The problem at this site on the DUF7662 domain-containing protein is a crowd of negative charge. Aspartates and glutamates, mostly on helices, lie beside a tyrosine and an isoleucine, so a binder has to accommodate carboxylates and nonpolar surface at close quarters. The binder here is a nanobody, numbered sequentially along its chain. All the structures and binding outcomes below come from computation, and none is a measurement.

Target: MTNYDALRDYLKAHKQAEFVLSFDQIEEIIDAALPRAAHRASWWETLRSPQEKMPQREACIEAGFIATRQPDGKSVKFKKAPRDRRRPRDDEDLEI

Starting nanobody: EVQLVESGGGLVQPGGSLRLSCAASGSTFEALKQAWYRQAPGKGRELVAGIIVGGGELYADSVKGRFTISRDNAKNTLYLQMNSLRPEDTAVYYCAFRVRDSETGERTWYWGQGTLVTVSS

A model of the two together, with the target as the first chain:
């Protein structure tokens, strides 16, 4: 079982409010290969698929970050969300 | 190829400090991960601390606030400063680098031989 708690803890400790990690960097953080599904933007994005409770999304939510898969298909942007707003709910979702 | 040589282990009393060093040689300076792992008798190997290229530092919860990982790029040396040592920190400490092989593109682990740290009265 892949340990995304390491990603959560890494993000909680990260000092920059906005940064990009490559898939290689994320795999080194979690000590595991990312699944093929990680190449899809929807796998990372908490704003688009709230009905799917996935460990990588929970790690980002718990750390207070929004994750956006980058157009290069090989990296993810992490941006610290304001904690008092902007958390999406089911009413914004589309099925993927 | 990468060669890693650890030093700085030894016997220390609880509450004491040690600094481990890992001298790296070969064409490895841009390792994806530079880390310390440890293995206590009868236990599995565990991550202690690491530096992710472009990504900052990782720490195991058990050492957070007590241990500090750092790197001297000029000396190609990775350090682990260990403070407030406890008997539970007794282990063989290994330096490990994860490097992308320039010919195959595959990520490869290189390990040092280990340095023993014993924390005991």
């Amino acid at each position: 079982m892949t340990n995304y708690d390491a990603l959560r803890d890494y993000l909680k400790a990260h000092k920059q409010a906005e940064f990009v990690l490559s898939f290689d960097q994320i795999e080194e953080i979690i000590d595991a290969a990312l699944p093929r599904a990680a190449h899809r933007a929807s796998w990372w994005e908490t704003l688009r698929s709230p009905q799917e409770k996935m460990p990588q999304r929970e790690a980002c939510i718990e750390a207070g970050f929004i994750a956006t898969r980058q157009p290069d298909g090989k990296s993810v942007k992490f941006k610290k969300a304001p904690r008092d707003r902007r958390r999406p709910r089911d009413d914004e979702d589309l099925e993927i | 190829e990468v060669q890693l040589v650890e030093s700085g282990g030894g016997l220390v009393q609880p509450g004491g400090s040690l600094r481990l060093s890992c001298a790296a040689s070969g064409s490895t300076f841009e390792a994806l991960k530079q880390a310390w792992y440890r293995q206590a008798p009868g236990k599995g190997r565990e991550l202690v601390a690491g530096i992710i290229v472009g990504g900052g530092e990782l720490y195991a919860d058990s050492v957070k606030g007590r241990f500090t990982i750092s790197r001297d790029n000029a000396k190609n040396t990775l350090y682990l400063q260990m403070n407030s040592l406890r008997p539970e920190d007794t282990a063989v400490y290994y330096c490990a680098f994860r490097v992308r092989d320039s010919e195959t593109g595959e990520r490869t682990w290189y390990w040092g031989q280990g340095t023993l740290v014993t924390v005991s009265s």

In the starting model, the binder's Lys33, Arg98, Arg100 and Arg107 form salt bridges across the target's Asp24, Glu27, Glu28 and Asp31. The binder's CDR2 lies against the target's Tyr10, Gln25 and Ile29. All substitutions are in the binder.

## Candidate 1

If Glu30Gly with Arg107Lys is tested, it should come out far ahead of the start. In CDR3, Arg107 pairs with the target's Glu27 and Glu28; lysine keeps those bridges and also reaches Asp24. Position 30 in CDR1 makes no steady contact either way, though removing an acid may ease repulsion. Either could be responsible, and both carry forward.

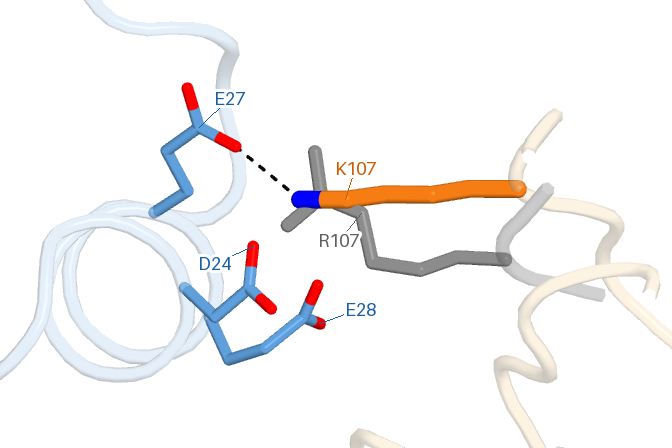
Arg107Lys near the target's Asp24, Glu27 and Glu28, with the old side chain gray, the new one orange and target residues blue. Here and below, any dashes link polar atoms that lie close in one sampled model; the text counts only contacts that most of the models share.

## Candidate 2

After Glu57Gly and Leu58Phe in CDR2, the binder is predicted to bind far more loosely than the best design so far, with no reliable pose. Glu57 only grazes the target's Tyr10, while Leu58 rests against Tyr10 and Ile29. Phenylalanine may be too bulky, or glycine may loosen the loop.

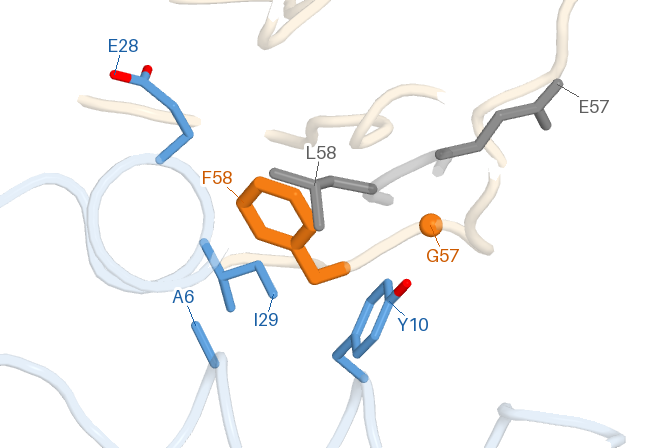
Leu58Phe and Glu57Gly by the target's Ala6, Tyr10, Glu28 and Ile29.

## Candidate 3

Leu32Ile with Ile52Thr probably makes a far worse binder, and the model cannot place it confidently. Leu32 in CDR1 leans on the target's Asp24 and Glu28, and Ile52 in CDR2 nestles among Tyr10, Gln25, Glu28 and Ile29. Smaller, more polar threonine plausibly fills that space poorly, though altered branching at 32 could also matter.

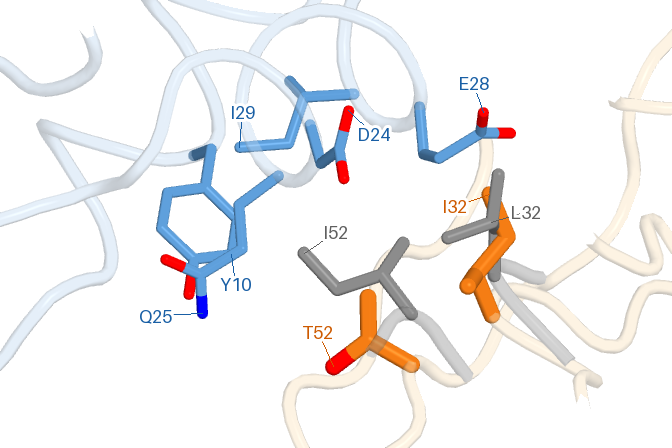
Ile52Thr and Leu32Ile laid onto the earlier pose, with the target's Tyr10, Asp24, Gln25, Glu28 and Ile29.

## Candidate 4

Leu58Ile with Arg98Gln greatly weakens predicted binding, leaving no trustworthy pose. Glutamine cannot reproduce the salt bridge from Arg98 in CDR3 to the target's Glu28, and isoleucine reshapes the side chain that meets Tyr10 and Ile29. This pair alone cannot separate the effects.

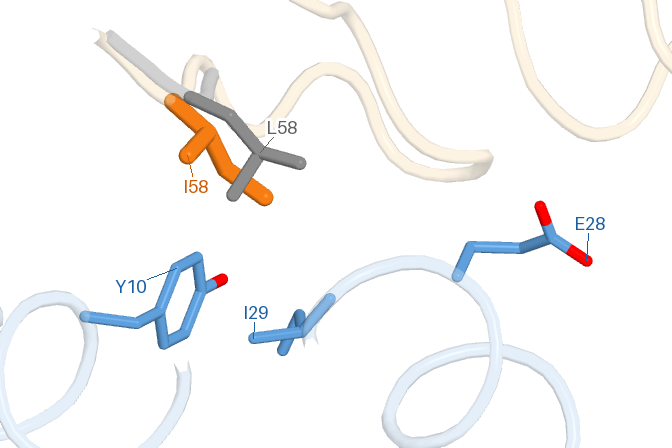
Leu58Ile laid onto the earlier pose, near the target's Tyr10, Glu28 and Ile29.

## Candidate 5

Tested together, Leu32Pro and Arg100Ser are expected to fall far behind the best design so far. No dependable pose emerges. Serine gives up the charge that Arg100 in CDR3 offers the target's Asp24, while proline replaces leucine's packing against Asp24 and Glu28 with a ring that may distort CDR1.

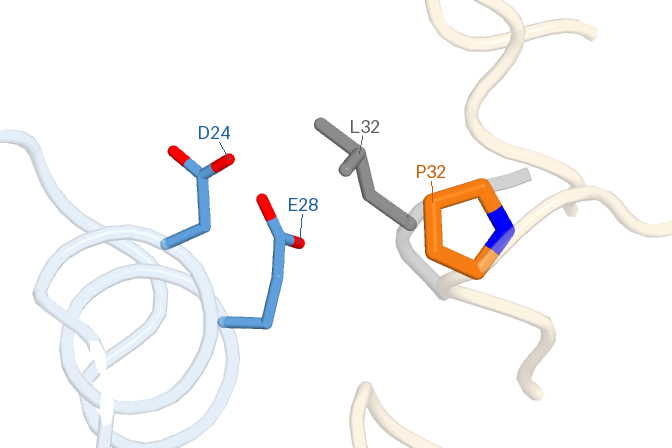
Leu32Pro laid onto the earlier pose, beside the target's Asp24 and Glu28.

## Candidate 6

After Leu32Thr and Val53Asn, the binder likely binds far more loosely, and its modelled placement is uncertain. Val53 in CDR2 touches the target's Gln25 and hydrogen-bonds to it through the backbone. Both substitutions put polar groups where hydrocarbon sat, which may spoil the packing there and around Asp24 and Glu28.

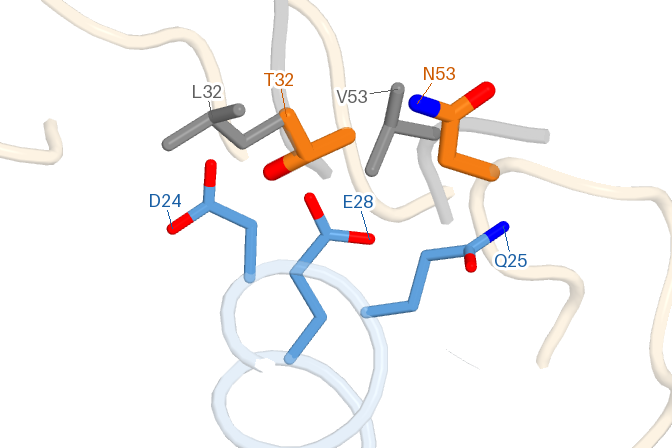
Leu32Thr and Val53Asn with the target's Asp24, Gln25 and Glu28.

## Candidate 7

For Lys33Ile with Arg100Ile, the prediction is a far worse binder without a settled pose. Lys33 in CDR1 lies along the target's Glu28, hydrogen-bonds to its backbone and pairs with Asp31; Arg100 pairs with Asp24. Isoleucine supplies neither charge nor a side-chain hydrogen bond, a likely handicap on this acidic surface.

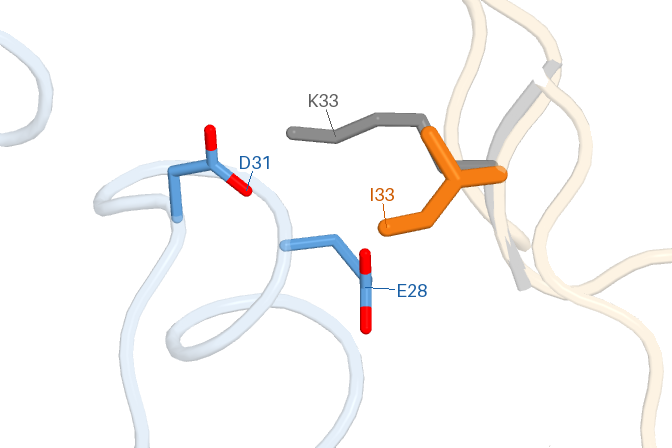
Lys33Ile laid onto the earlier pose, near the target's Glu28 and Asp31.

## Candidate 8

Ile52Thr with Arg100Lys sharply weakens modelled binding, and no convincing pose remains. Lysine preserves the charge facing the target's Asp24, albeit with shorter reach. Threonine at 52 also features in candidate 3, so suspicion falls on poorer packing around Tyr10 and Ile29, although it is never tried alone.

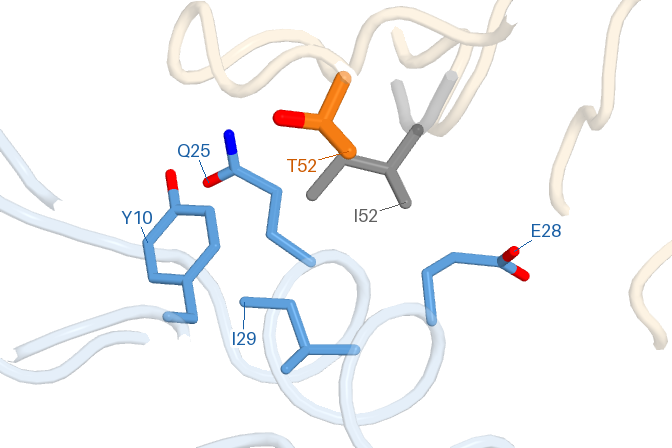
Ile52Thr among the target's Tyr10, Gln25, Glu28 and Ile29.

## Candidate 9

Gly54Ala with Gly56Ser should trail the best design so far by a wide margin, as the model finds no credible pose. These CDR2 glycines merely brush the target's Gln25 and Tyr10, respectively, so lost contacts explain little. The loop may need backbone angles that glycine adopts most easily.

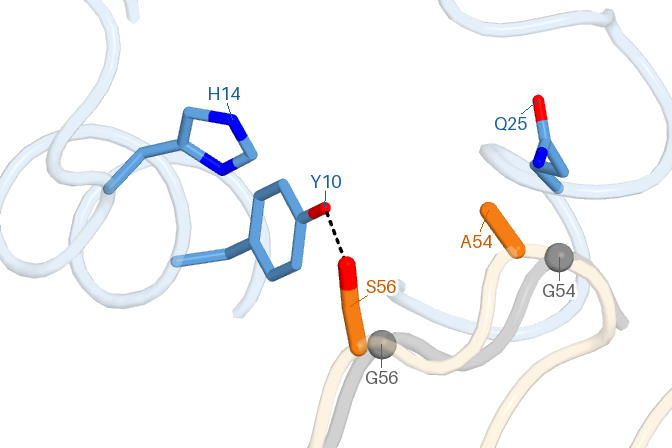
Gly56Ser and Gly54Ala near the target's Tyr10, His14 and Gln25.

## Candidate 10

After Leu58Ile and Trp109Leu, the binder is predicted to bind about as before, and neither is kept. Ile58 retains the target's Tyr10 but loses Ile29, and position 109 in CDR3 loses its faint touch on Asp31. The binder's Arg98 gains a bridge to Asp31 while Lys107 loses one to Glu28. Since Ile58 is tolerable here, Arg98Gln becomes the likelier culprit in candidate 4.

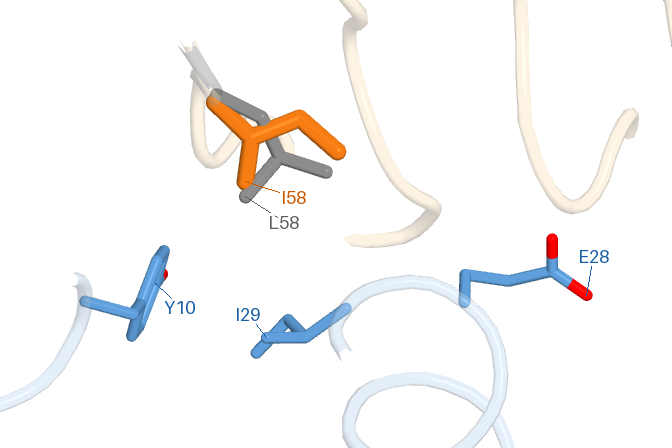
Leu58Ile beside the target's Tyr10, Glu28 and Ile29.

## Candidate 11

Val53Tyr with Gly56Pro is probably a far worse binder in the model. Tyr53 keeps the backbone hydrogen bond to the target's Gln25 but loses valine's packing, while Pro56 presses against Tyr10, Ala13 and His14. The added contact does not rescue the design, perhaps because proline strains the loop.

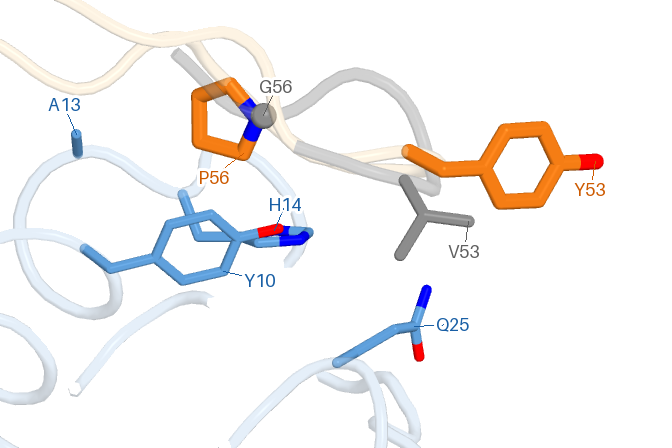
Gly56Pro and Val53Tyr with the target's Tyr10, Ala13, His14 and Gln25, the old binder laid onto the new pose.

## Candidate 12

Leu58Ile with Arg98Lys weakens predicted binding. Ile58 again loses the target's Ile29. Lys98 still bridges to Glu28, but the binder's Lys107 lets go of Asp24 and Glu28. Comparison with candidate 10 suggests that positive charge alone is not enough at 98, though those candidates also differ at 109.

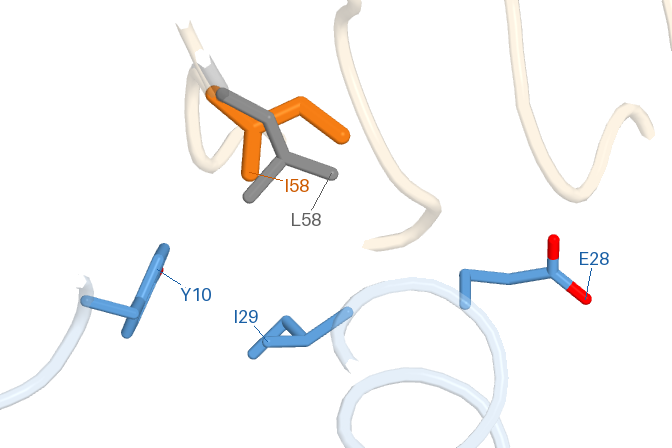
Leu58Ile near the target's Tyr10, Glu28 and Ile29.

## Candidate 13

If Ala31Leu with Gly55Ala is tested, it should come out ahead, so both carry forward. The binder's position 31 in CDR1 makes no steady contact before or after. Where Gly55 had none either, Ala55 touches the target's Gln25 and forms a backbone hydrogen bond to Tyr10. The binder's Gly54 gains a backbone bond to Gln25, while Val53 loses its packing there. A better-seated CDR2 is plausible, but Leu31 may contribute.

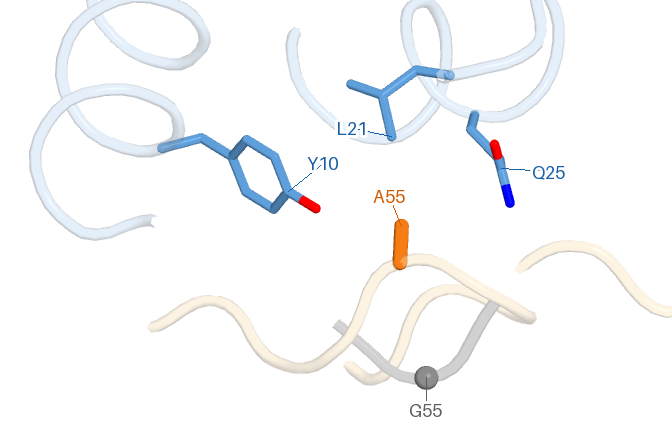
Gly55Ala with the target's Tyr10, Leu21 and Gln25, the old binder laid onto the new pose.

## Candidate 14

After Arg98His and Trp109Met, the binder is expected to bind tighter, and this becomes the best design so far. His98 stays against the target's Glu28, with a hydrogen bond replacing the salt bridge. Met109 drops tryptophan's marginal contact with Asp31. Fit may matter more than charge at 98, although the gain could come from either substitution.

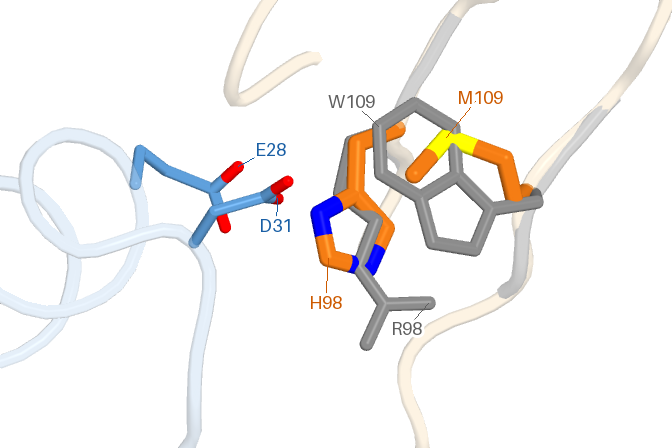
Arg98His and Trp109Met near the target's Glu28 and Asp31.

## Candidate 15

The forecast for Val53Ala with Lys107Tyr is a worse binder. Ala53 preserves the backbone hydrogen bond to the target's Gln25. Tyr107 touches and hydrogen-bonds to Asp24, but forfeits lysine's bridges to Glu27 and Glu28, which seems the likelier cost.

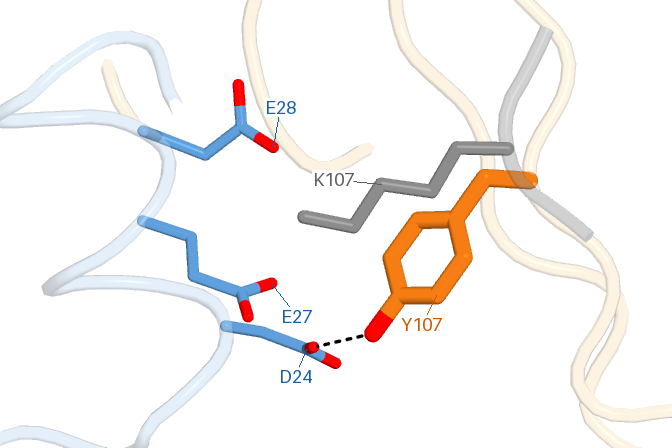
Lys107Tyr facing the target's Asp24, Glu27 and Glu28.

## Candidate 16

Leu58Asp with His98Tyr greatly weakens computed binding and leaves the pose unresolved. Aspartate brings negative charge to an acidic target, just where leucine covered Ile29. Tyrosine may also be too large to reproduce histidine's hydrogen bond to Glu28.

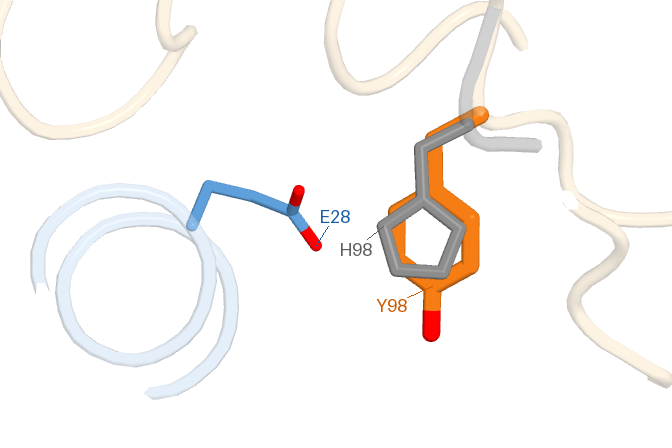
His98Tyr laid onto the earlier pose, beside the target's Glu28.

## Candidate 17

Ala55Ser with Leu58Ala is predicted to finish far behind the best design so far. Ser55 still touches the target's Gln25 and hydrogen-bonds to Tyr10, but Ala58 no longer reaches Ile29. A new bridge from the binder's Lys64 to the target's Asp9 does not compensate, suggesting that the lost hydrophobic contact matters.

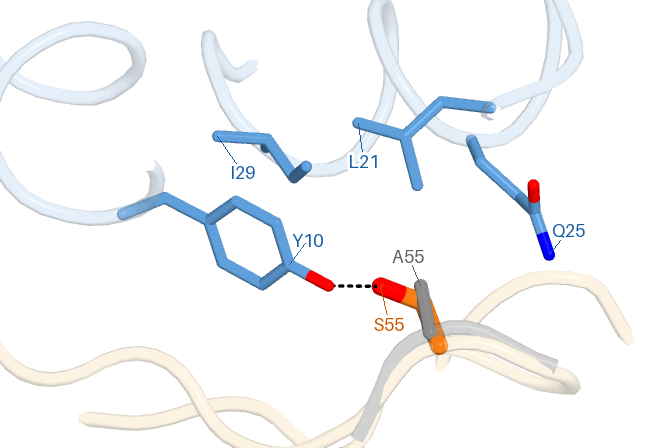
Ala55Ser near the target's Tyr10, Leu21, Gln25 and Ile29.

## The overall best and what the target wants

Candidate 14 is the overall best, carrying Glu30Gly, Ala31Leu, Gly55Ala, Arg98His, Arg107Lys and Trp109Met. It is predicted to bind far better than the start, with moderate confidence in its interface.

Final nanobody: EVQLVESGGGLVQPGGSLRLSCAASGSTFGLLKQAWYRQAPGKGRELVAGIIVGAGELYADSVKGRFTISRDNAKNTLYLQMNSLRPEDTAVYYCAFHVRDSETGEKTMYWGQGTLVTVSS

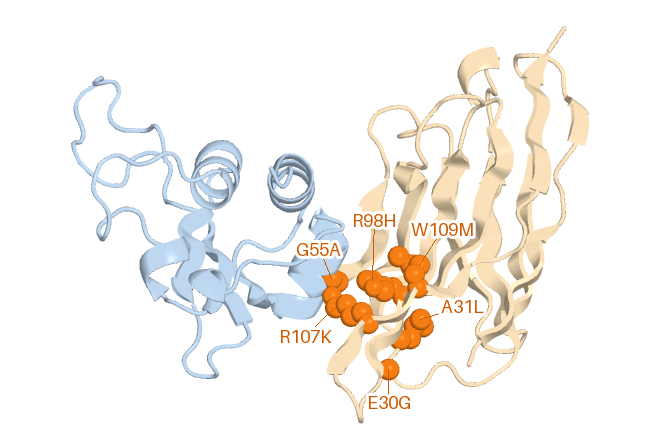
The final complex, with the target pale blue, the binder pale orange and side chains that differ from the start as orange spheres.

The predictions favor well-placed positive charge: the binder's Lys33 against the target's Glu28 and Asp31, Arg100 against Asp24, and Lys107 against Glu27 and Glu28. Histidine at 98 and the framework's Tyr37 supply hydrogen bonds to Glu28 and Asp31, respectively.

They also favor aliphatic packing, with the binder's Leu32 against the target's Asp24 and Glu28, Ile52 against Gln25, Glu28 and Ile29, and Leu58 against Ile29. CDR2 does best with glycine at 54 and 56 and alanine at 55, its backbone bonding to Gln25 and Tyr10.

Because substitutions come in pairs, individual effects remain inferences. Still, the models argue against polar residues at 32 and 52, a tiny, acidic or aromatic side chain at 58, replacing the glycines at 54 and 56, and removing the charge at 33, 100 or 107.